The target was acylphosphatase from Bacteroidota.

Target sequence: MPIAFEITIKGKVQGVFYRASTRDKATELGISGWCMNLDNGDVLIHAEGERVDLNALLLWCKVGPPKAKVDQVLHRETELKNYSGFRIRRA

Starting nanobody, numbered sequentially: EVQLLESGGGEVQPGGSLRLSCAASGFTVSDGLMSWYRQAPGKQREWVSVIFRDGTTVYAESVKGRFTISRDNAKNTLYLQMSSLRAEDTAVYYCTSRLKAPGSEFDKVIYWGQGTLVTVKP

The two are predicted to dock like this:
């Protein structure tokens, strides 16, 4: 059964293709939702999918794309919104 | 027809090594999201490792540093090199491929092999 995670990525994670890479990985995993840059420098992700796929995404998030420096990945279970596809969102 | 055929399982002593192979047919391994899962007796099936289409690899924390996923595109084969094996690694290991369903960006079809048993003696 699909569930939803809200994921916060802290570090040098903006301007390093983090959001584009997240979209690509989420799409490969069959995860729906969105990601966006926050004004405080974080990347925020809403991800919906099977728990096993969400856990794989979380582990990738700890690495990120090559130029990223990921300091912390926080997550919590949140409300499903039943998004179709995964997209990059603007604030 | 998509098929996945695992081999390389067997009995091994703690600290030992095994290399699992997964021969794929019906698709090119570099076009799919290739993964290893395992299921110990009486436990839920758990994800072990994935190799994304771009070659990026990710590992479950319990196997990180001990297991290496790789693929050989010329042989159309996925591998799992396992080292420093522990009793807790005893499980049936499954090769999987996740392929995009025709006509859908987000629907997926998951193919599973039959599994290969790895037993790490106590």
């Amino acid at each position: 059964m699909p569930i939803a995670f809200e994921i916060t990525i802290k570090g040098k994670v903006q301007g390093v293709f983090y959001r584009a890479s997240t979209r690509d990985k989420a799409t490969e995993l069959g995860i729906s939702g969105w990601c966006m840059n926050l004004d405080n420098g974080d990347v925020l992700i809403h991800a919906e999918g099977e728990r096993v796929d969400l856990n794989a995404l979380l582990l990738w998030c700890k690495v990120g794309p090559p130029k990223a420096k990921v300091d912390q990945v926080l997550h919590r279970e949140t409300e499903l919104k039943n998004y179709s596809g995964f997209r990059i969102r603007r604030a | 027809e998509v098929q996945l055929l695992e081999s390389g399982g067997g009995e091994v002593q703690p600290g030992g090594s095994l290399r699992l192979s997964c021969a794929a047919s019906g698709f090119t391994v570099s076009d799919g999201l290739m993964s290893w899962y395992r299921q110990a007796p009486g436990k839920q099936r758990e994800w072990v490792s994935v190799i994304f289409r771009d070659g990026t690899t990710v590992y479950a924390e319990s196997v990180k540093g001990r297991f290496t996923i790789s693929r050989d595109n010329a042989k159309n084969t996925l591998y799992l090199q396992m080292s420093s094996l522990r009793a807790e690694d005893t499980a049936v290991y499954y090769c999987t491929s996740r392929l995009k369903a025709p006509g859908s960006e987000f629907d997926k079809v998951i193919y599973w092999g039959q599994g290969t048993l790895v037993t790490v003696k106590p």

All structures and effects on binding reported here came from computation, not experiment.

## Variant 1

Lys108→Val replaced a CDR3 residue that had no stable target contact. Predicted affinity improved, and this variant became the incumbent. Val108 rested against target Gly30, suggesting that a compact nonpolar side chain suited this loop better than a long, charged one.

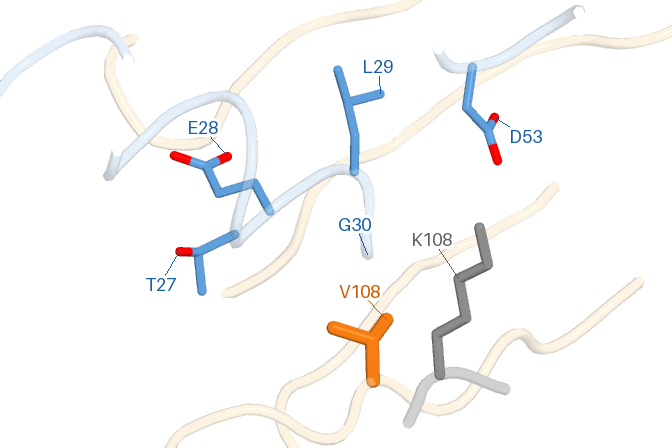
Lys108→Val (old side chain gray, new orange), with target Thr27 to Gly30 and Asp53 in blue. Dashes in these pictures mark polar contacts in a single prediction; some don't hold up in repeat predictions, and the text doesn't count them.

## Variant 2

Val109→Ile changed the next CDR3 residue, which also lacked a stable contact. Compared with the incumbent, predicted affinity showed little change, and the edit was not kept. Ile109 did not engage the target either, so its extra carbon probably had nothing to pack against.

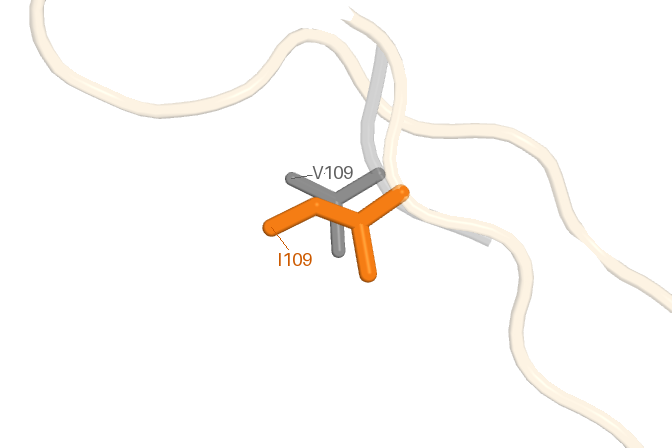
Val109→Ile, with no target residue near enough to draw.

## Variant 3

Arg53→Asn altered a CDR2 residue that lay against target Glu28 and made a backbone hydrogen bond to it. Modelled binding appeared diminished, so Arg53 stayed. Asn53 preserved both contacts, and the cost may have come from removing a positive charge beside the glutamate.

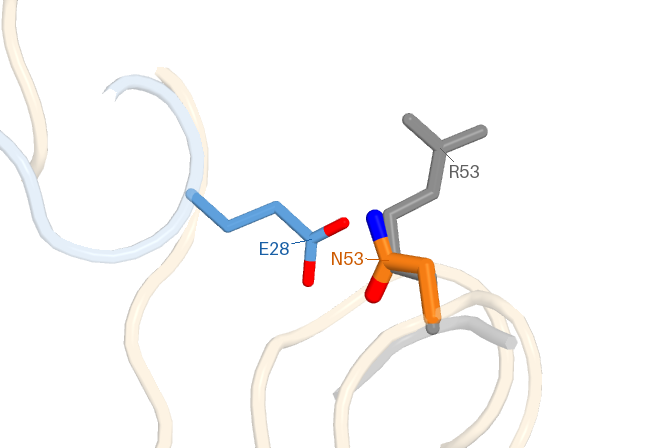
Arg53→Asn beside target Glu28.

## Variant 4

Leu33→Arg replaced a CDR1 leucine nestled against target Glu28 and Leu29. Predicted affinity fell sharply, and the incumbent stood. The variant could not be placed reliably on the target, probably because a long, charged side chain did not fit the space the leucine had filled.

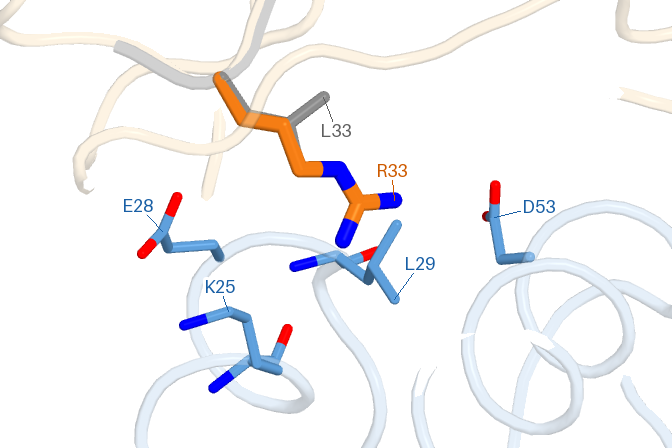
Leu33→Arg laid onto the incumbent's pose, with target Lys25, Glu28, Leu29 and Asp53.

## Variant 5

Val58→Ala + Tyr59→Ala shortened two CDR2 residues. Val58 had packed against target Leu59 and Trp60, while binder Tyr59 only grazed that leucine. The pair was a predicted setback and was dropped. Both alanines merely brushed target Leu59. Lost hydrophobic packing at 58 was a plausible cause, though neither edit was tested alone.

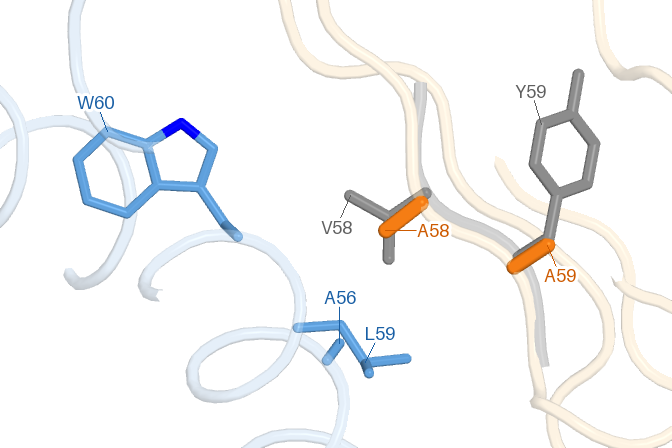
Val58→Ala + Tyr59→Ala, with target Ala56, Leu59 and Trp60.

## Variant 6

Ile110→Gln changed a CDR3 residue with no persistent target contact. Predicted affinity improved greatly, making this the incumbent. Gln110 made no lasting contact either, although framework Trp47 gained packing against target Val52. The contacts did not explain so large a gain; an indirect effect on CDR3 shape was one possibility.

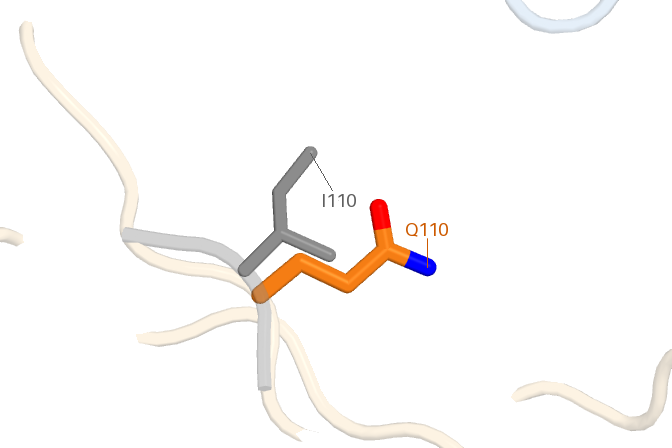
Ile110→Gln, with no target residue near enough to draw.

## Variant 7

Phe106→Trp enlarged the CDR3 ring resting on target Gly85. Against the incumbent, computed affinity showed essentially no change, so Phe106 remained. Trp106 covered the same glycine, suggesting that either flat ring could lie on this stretch of backbone.

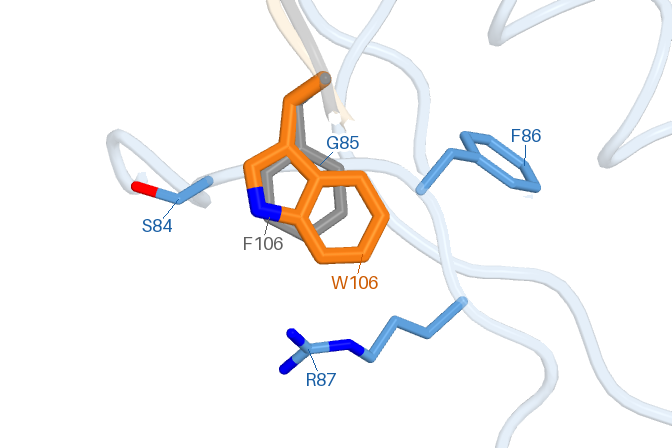
Phe106→Trp, with target Ser84 to Arg87.

## Variant 8

Arg53→His + Val58→Leu changed the CDR2 residues that met target Glu28 and the target's Leu59/Trp60 patch, respectively. Modelled binding appeared weaker, and neither edit was kept. Both new residues retained their partners, but binder Trp47 lost its packing against target Ala56. The reduced charge at 53, the added bulk at 58 or both may have been responsible.

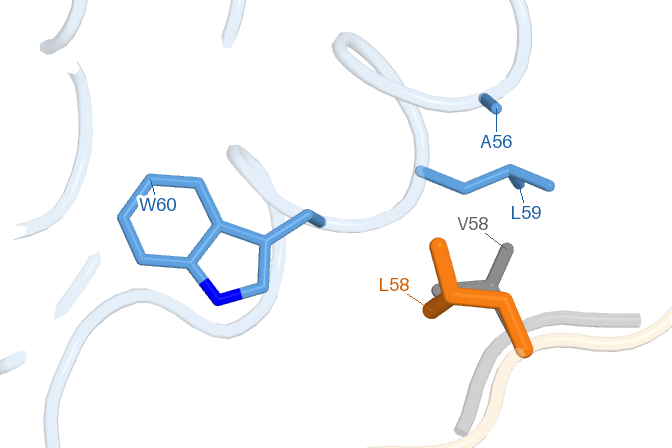
Val58→Leu, with target Ala56, Leu59 and Trp60.

## Variant 9

Arg98→Trp replaced a CDR3 residue that formed a salt bridge with target Asp53 and a hydrogen bond to the backbone of target Leu29. Predicted affinity dropped steeply, and the edit was discarded. No dependable binding geometry emerged. Tryptophan cannot form the salt bridge, and its rigid ring may also have crowded the site.

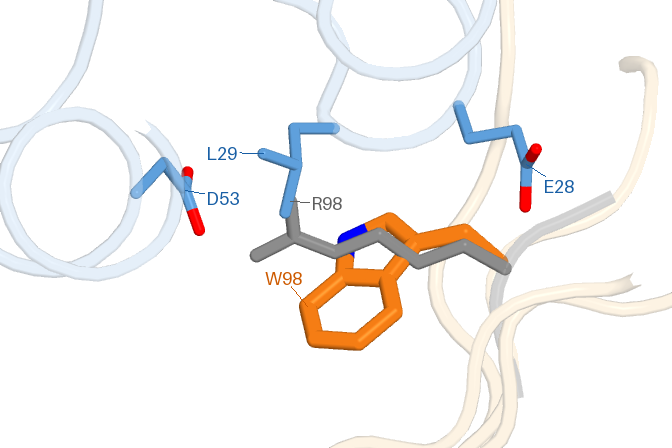
Arg98→Trp laid onto the incumbent's pose, with target Glu28, Leu29 and Asp53.

## Variant 10

Thr56→Glu changed a CDR2 residue that leaned on target Lys25. It was predicted to be a major setback and was not kept. The binder's placement became uncertain. Although glutamate can pair with lysine, binder Asp54 already bridged to Lys25, and a second acid may have been repelled or costly to bury.

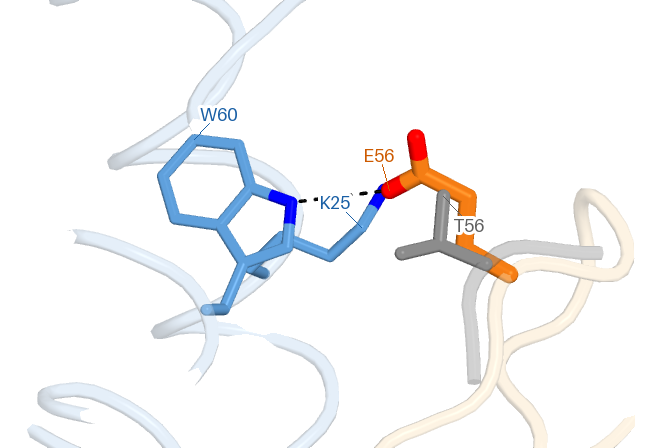
Thr56→Glu, with target Lys25 and Trp60.

## Variant 11

Arg53→His + Val108→Lys replaced the arginine on target Glu28 and the valine, which by then only skimmed target Thr27, Glu28 and Gly30. Predicted affinity was greatly reduced, and the incumbent stood. The contacts were unchanged and offered no explanation, but the result agreed with the earlier preferences for arginine at 53 and valine at 108.

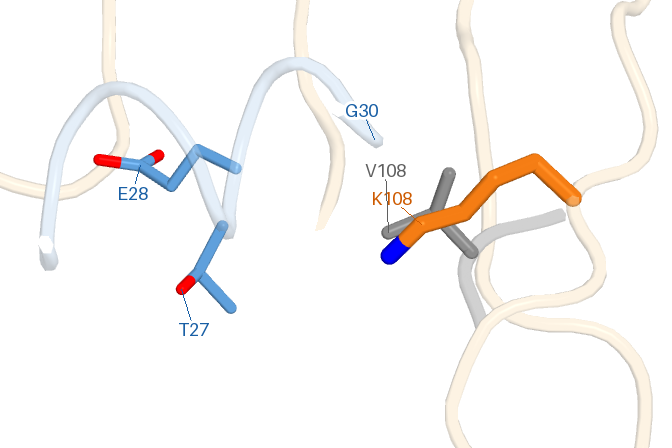
Val108→Lys, with target Thr27, Glu28 and Gly30.

## Variant 12

Leu33→Arg recurred, now alongside Gln110, with the leucine still seated on target Glu28 and Leu29. Relative to the incumbent, the variant showed a large loss of predicted affinity and was dropped. It again had no reliable placement, suggesting that Gln110 could not offset disrupted packing here.

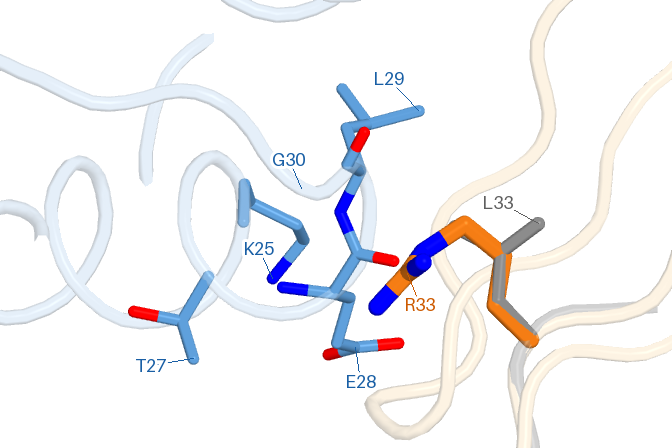
Leu33→Arg laid onto the incumbent's pose, with target Lys25 and Thr27 to Gly30.

## Variant 13

Phe52→Leu replaced the CDR2 ring spanning target Lys25, Glu28 and Leu29. Modelled binding appeared much diminished, so Phe52 stayed. The complex could not be modelled with confidence. Leucine, though hydrophobic, probably lacked the broad face needed to cover all three residues.

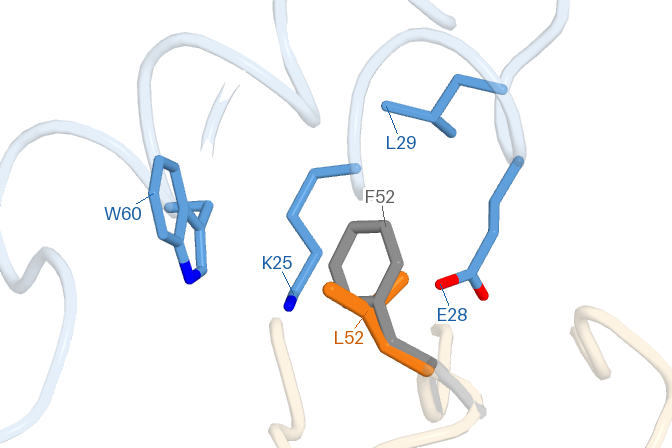
Phe52→Leu laid onto the incumbent's pose, with target Lys25, Glu28, Leu29 and Trp60.

## Variant 14

Tyr59→Leu + Val108→Ala changed two binder residues with glancing contacts, the first with target Leu59 and the second with target Thr27, Glu28 and Gly30. Predicted affinity fell sharply, and both edits were dropped. The new leucine kept its light touch, Ala108 had no stable contact, and binder Glu61 gained packing against target Leu59. Alanine may have been too short, or the tyrosine may have supported CDR2; the effects could not be separated.

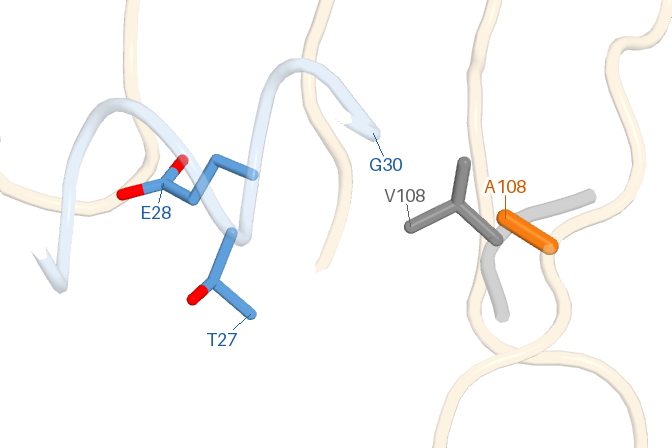
Val108→Ala, with target Thr27, Glu28 and Gly30.

## Variant 15

Asp54→Leu + Val108→Leu replaced the CDR2 salt-bridge partner of target Lys25 and the valine grazing target Thr27, Glu28 and Gly30. The pair was a large predicted setback and was not kept. Leu54 made no stable contact, Leu108 added only a faint one with target Leu29, and binder Arg53 stopped packing against target Glu28. The missing salt bridge probably contributed, though neither edit was isolated.

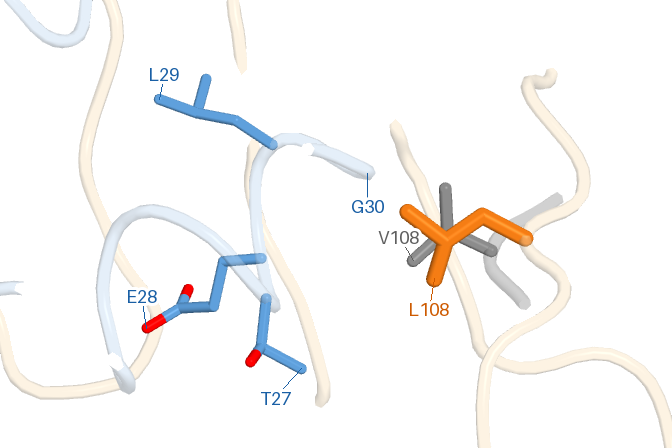
Val108→Leu, with target Thr27 to Gly30.

## Variant 16

Thr56→Val + Arg98→Lys changed the threonine on target Lys25 and the arginine bonded to target Leu29 and Asp53. Predicted affinity improved, and this became the incumbent. Val56 stayed against Lys25, Lys98 kept the hydrogen bond and salt bridge while also packing against Leu29, and framework Tyr37 regained its starting contact with target Val52. Closer nonpolar packing may have helped, but neither edit could be credited alone.

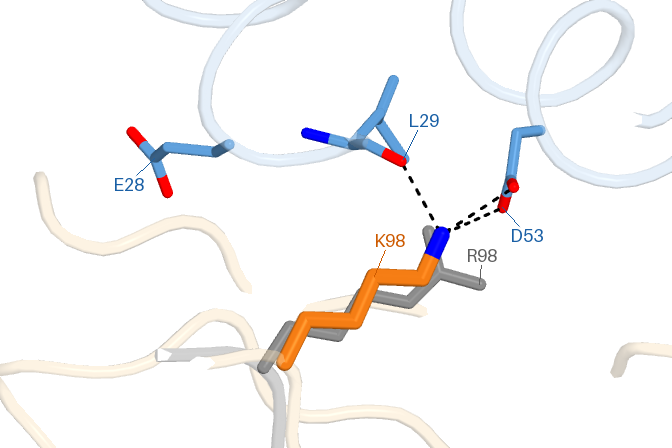
Arg98→Lys, with target Glu28, Leu29 and Asp53.

## What the predictions favored

The best design was variant 16, carrying Thr56→Val + Arg98→Lys + Lys108→Val + Ile110→Gln. It was predicted to bind far better than the start, with a confidently modelled interface.

Final sequence: EVQLLESGGGEVQPGGSLRLSCAASGFTVSDGLMSWYRQAPGKQREWVSVIFRDGVTVYAESVKGRFTISRDNAKNTLYLQMSSLRAEDTAVYYCTSKLKAPGSEFDVVQYWGQGTLVTVKP

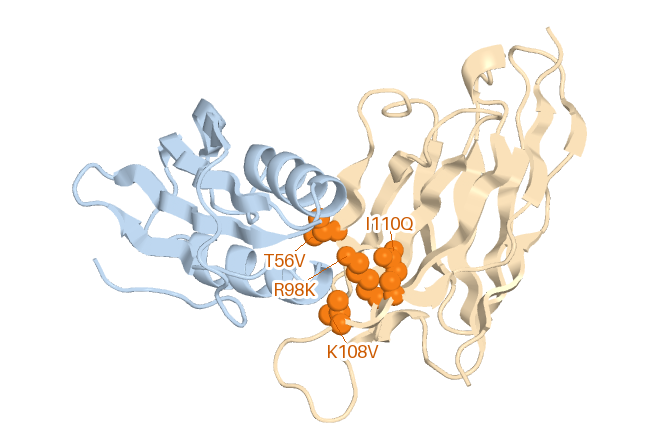
The final complex, with the target pale blue, the binder pale orange and side chains that differ from the start as orange spheres.

The predictions favored nonpolar packing on two helical patches. Binder Leu33 and aromatic Phe52 covered the target's Lys25/Glu28/Leu29 patch, joined by a small, uncharged residue at 56. Binder Val58 and the untested framework residues Tyr37 and Trp47 together covered target Val52, Ala56, Leu59 and Trp60.

Around that packing, they favored complementary charges: Asp54 for target Lys25, Arg53 near target Glu28, and lysine or arginine at 98 for target Asp53. CDR3 fared best with valine at 108 and glutamine at 110, despite the latter's lack of stable contact, and accepted phenylalanine or tryptophan at 106.

The clearest edits to avoid were arginine at 33, leucine at 52, glutamate at 56 and tryptophan at 98. Removing Asp54, replacing Tyr59 or resizing Val58 also looked unfavorable, although that evidence came only from paired edits.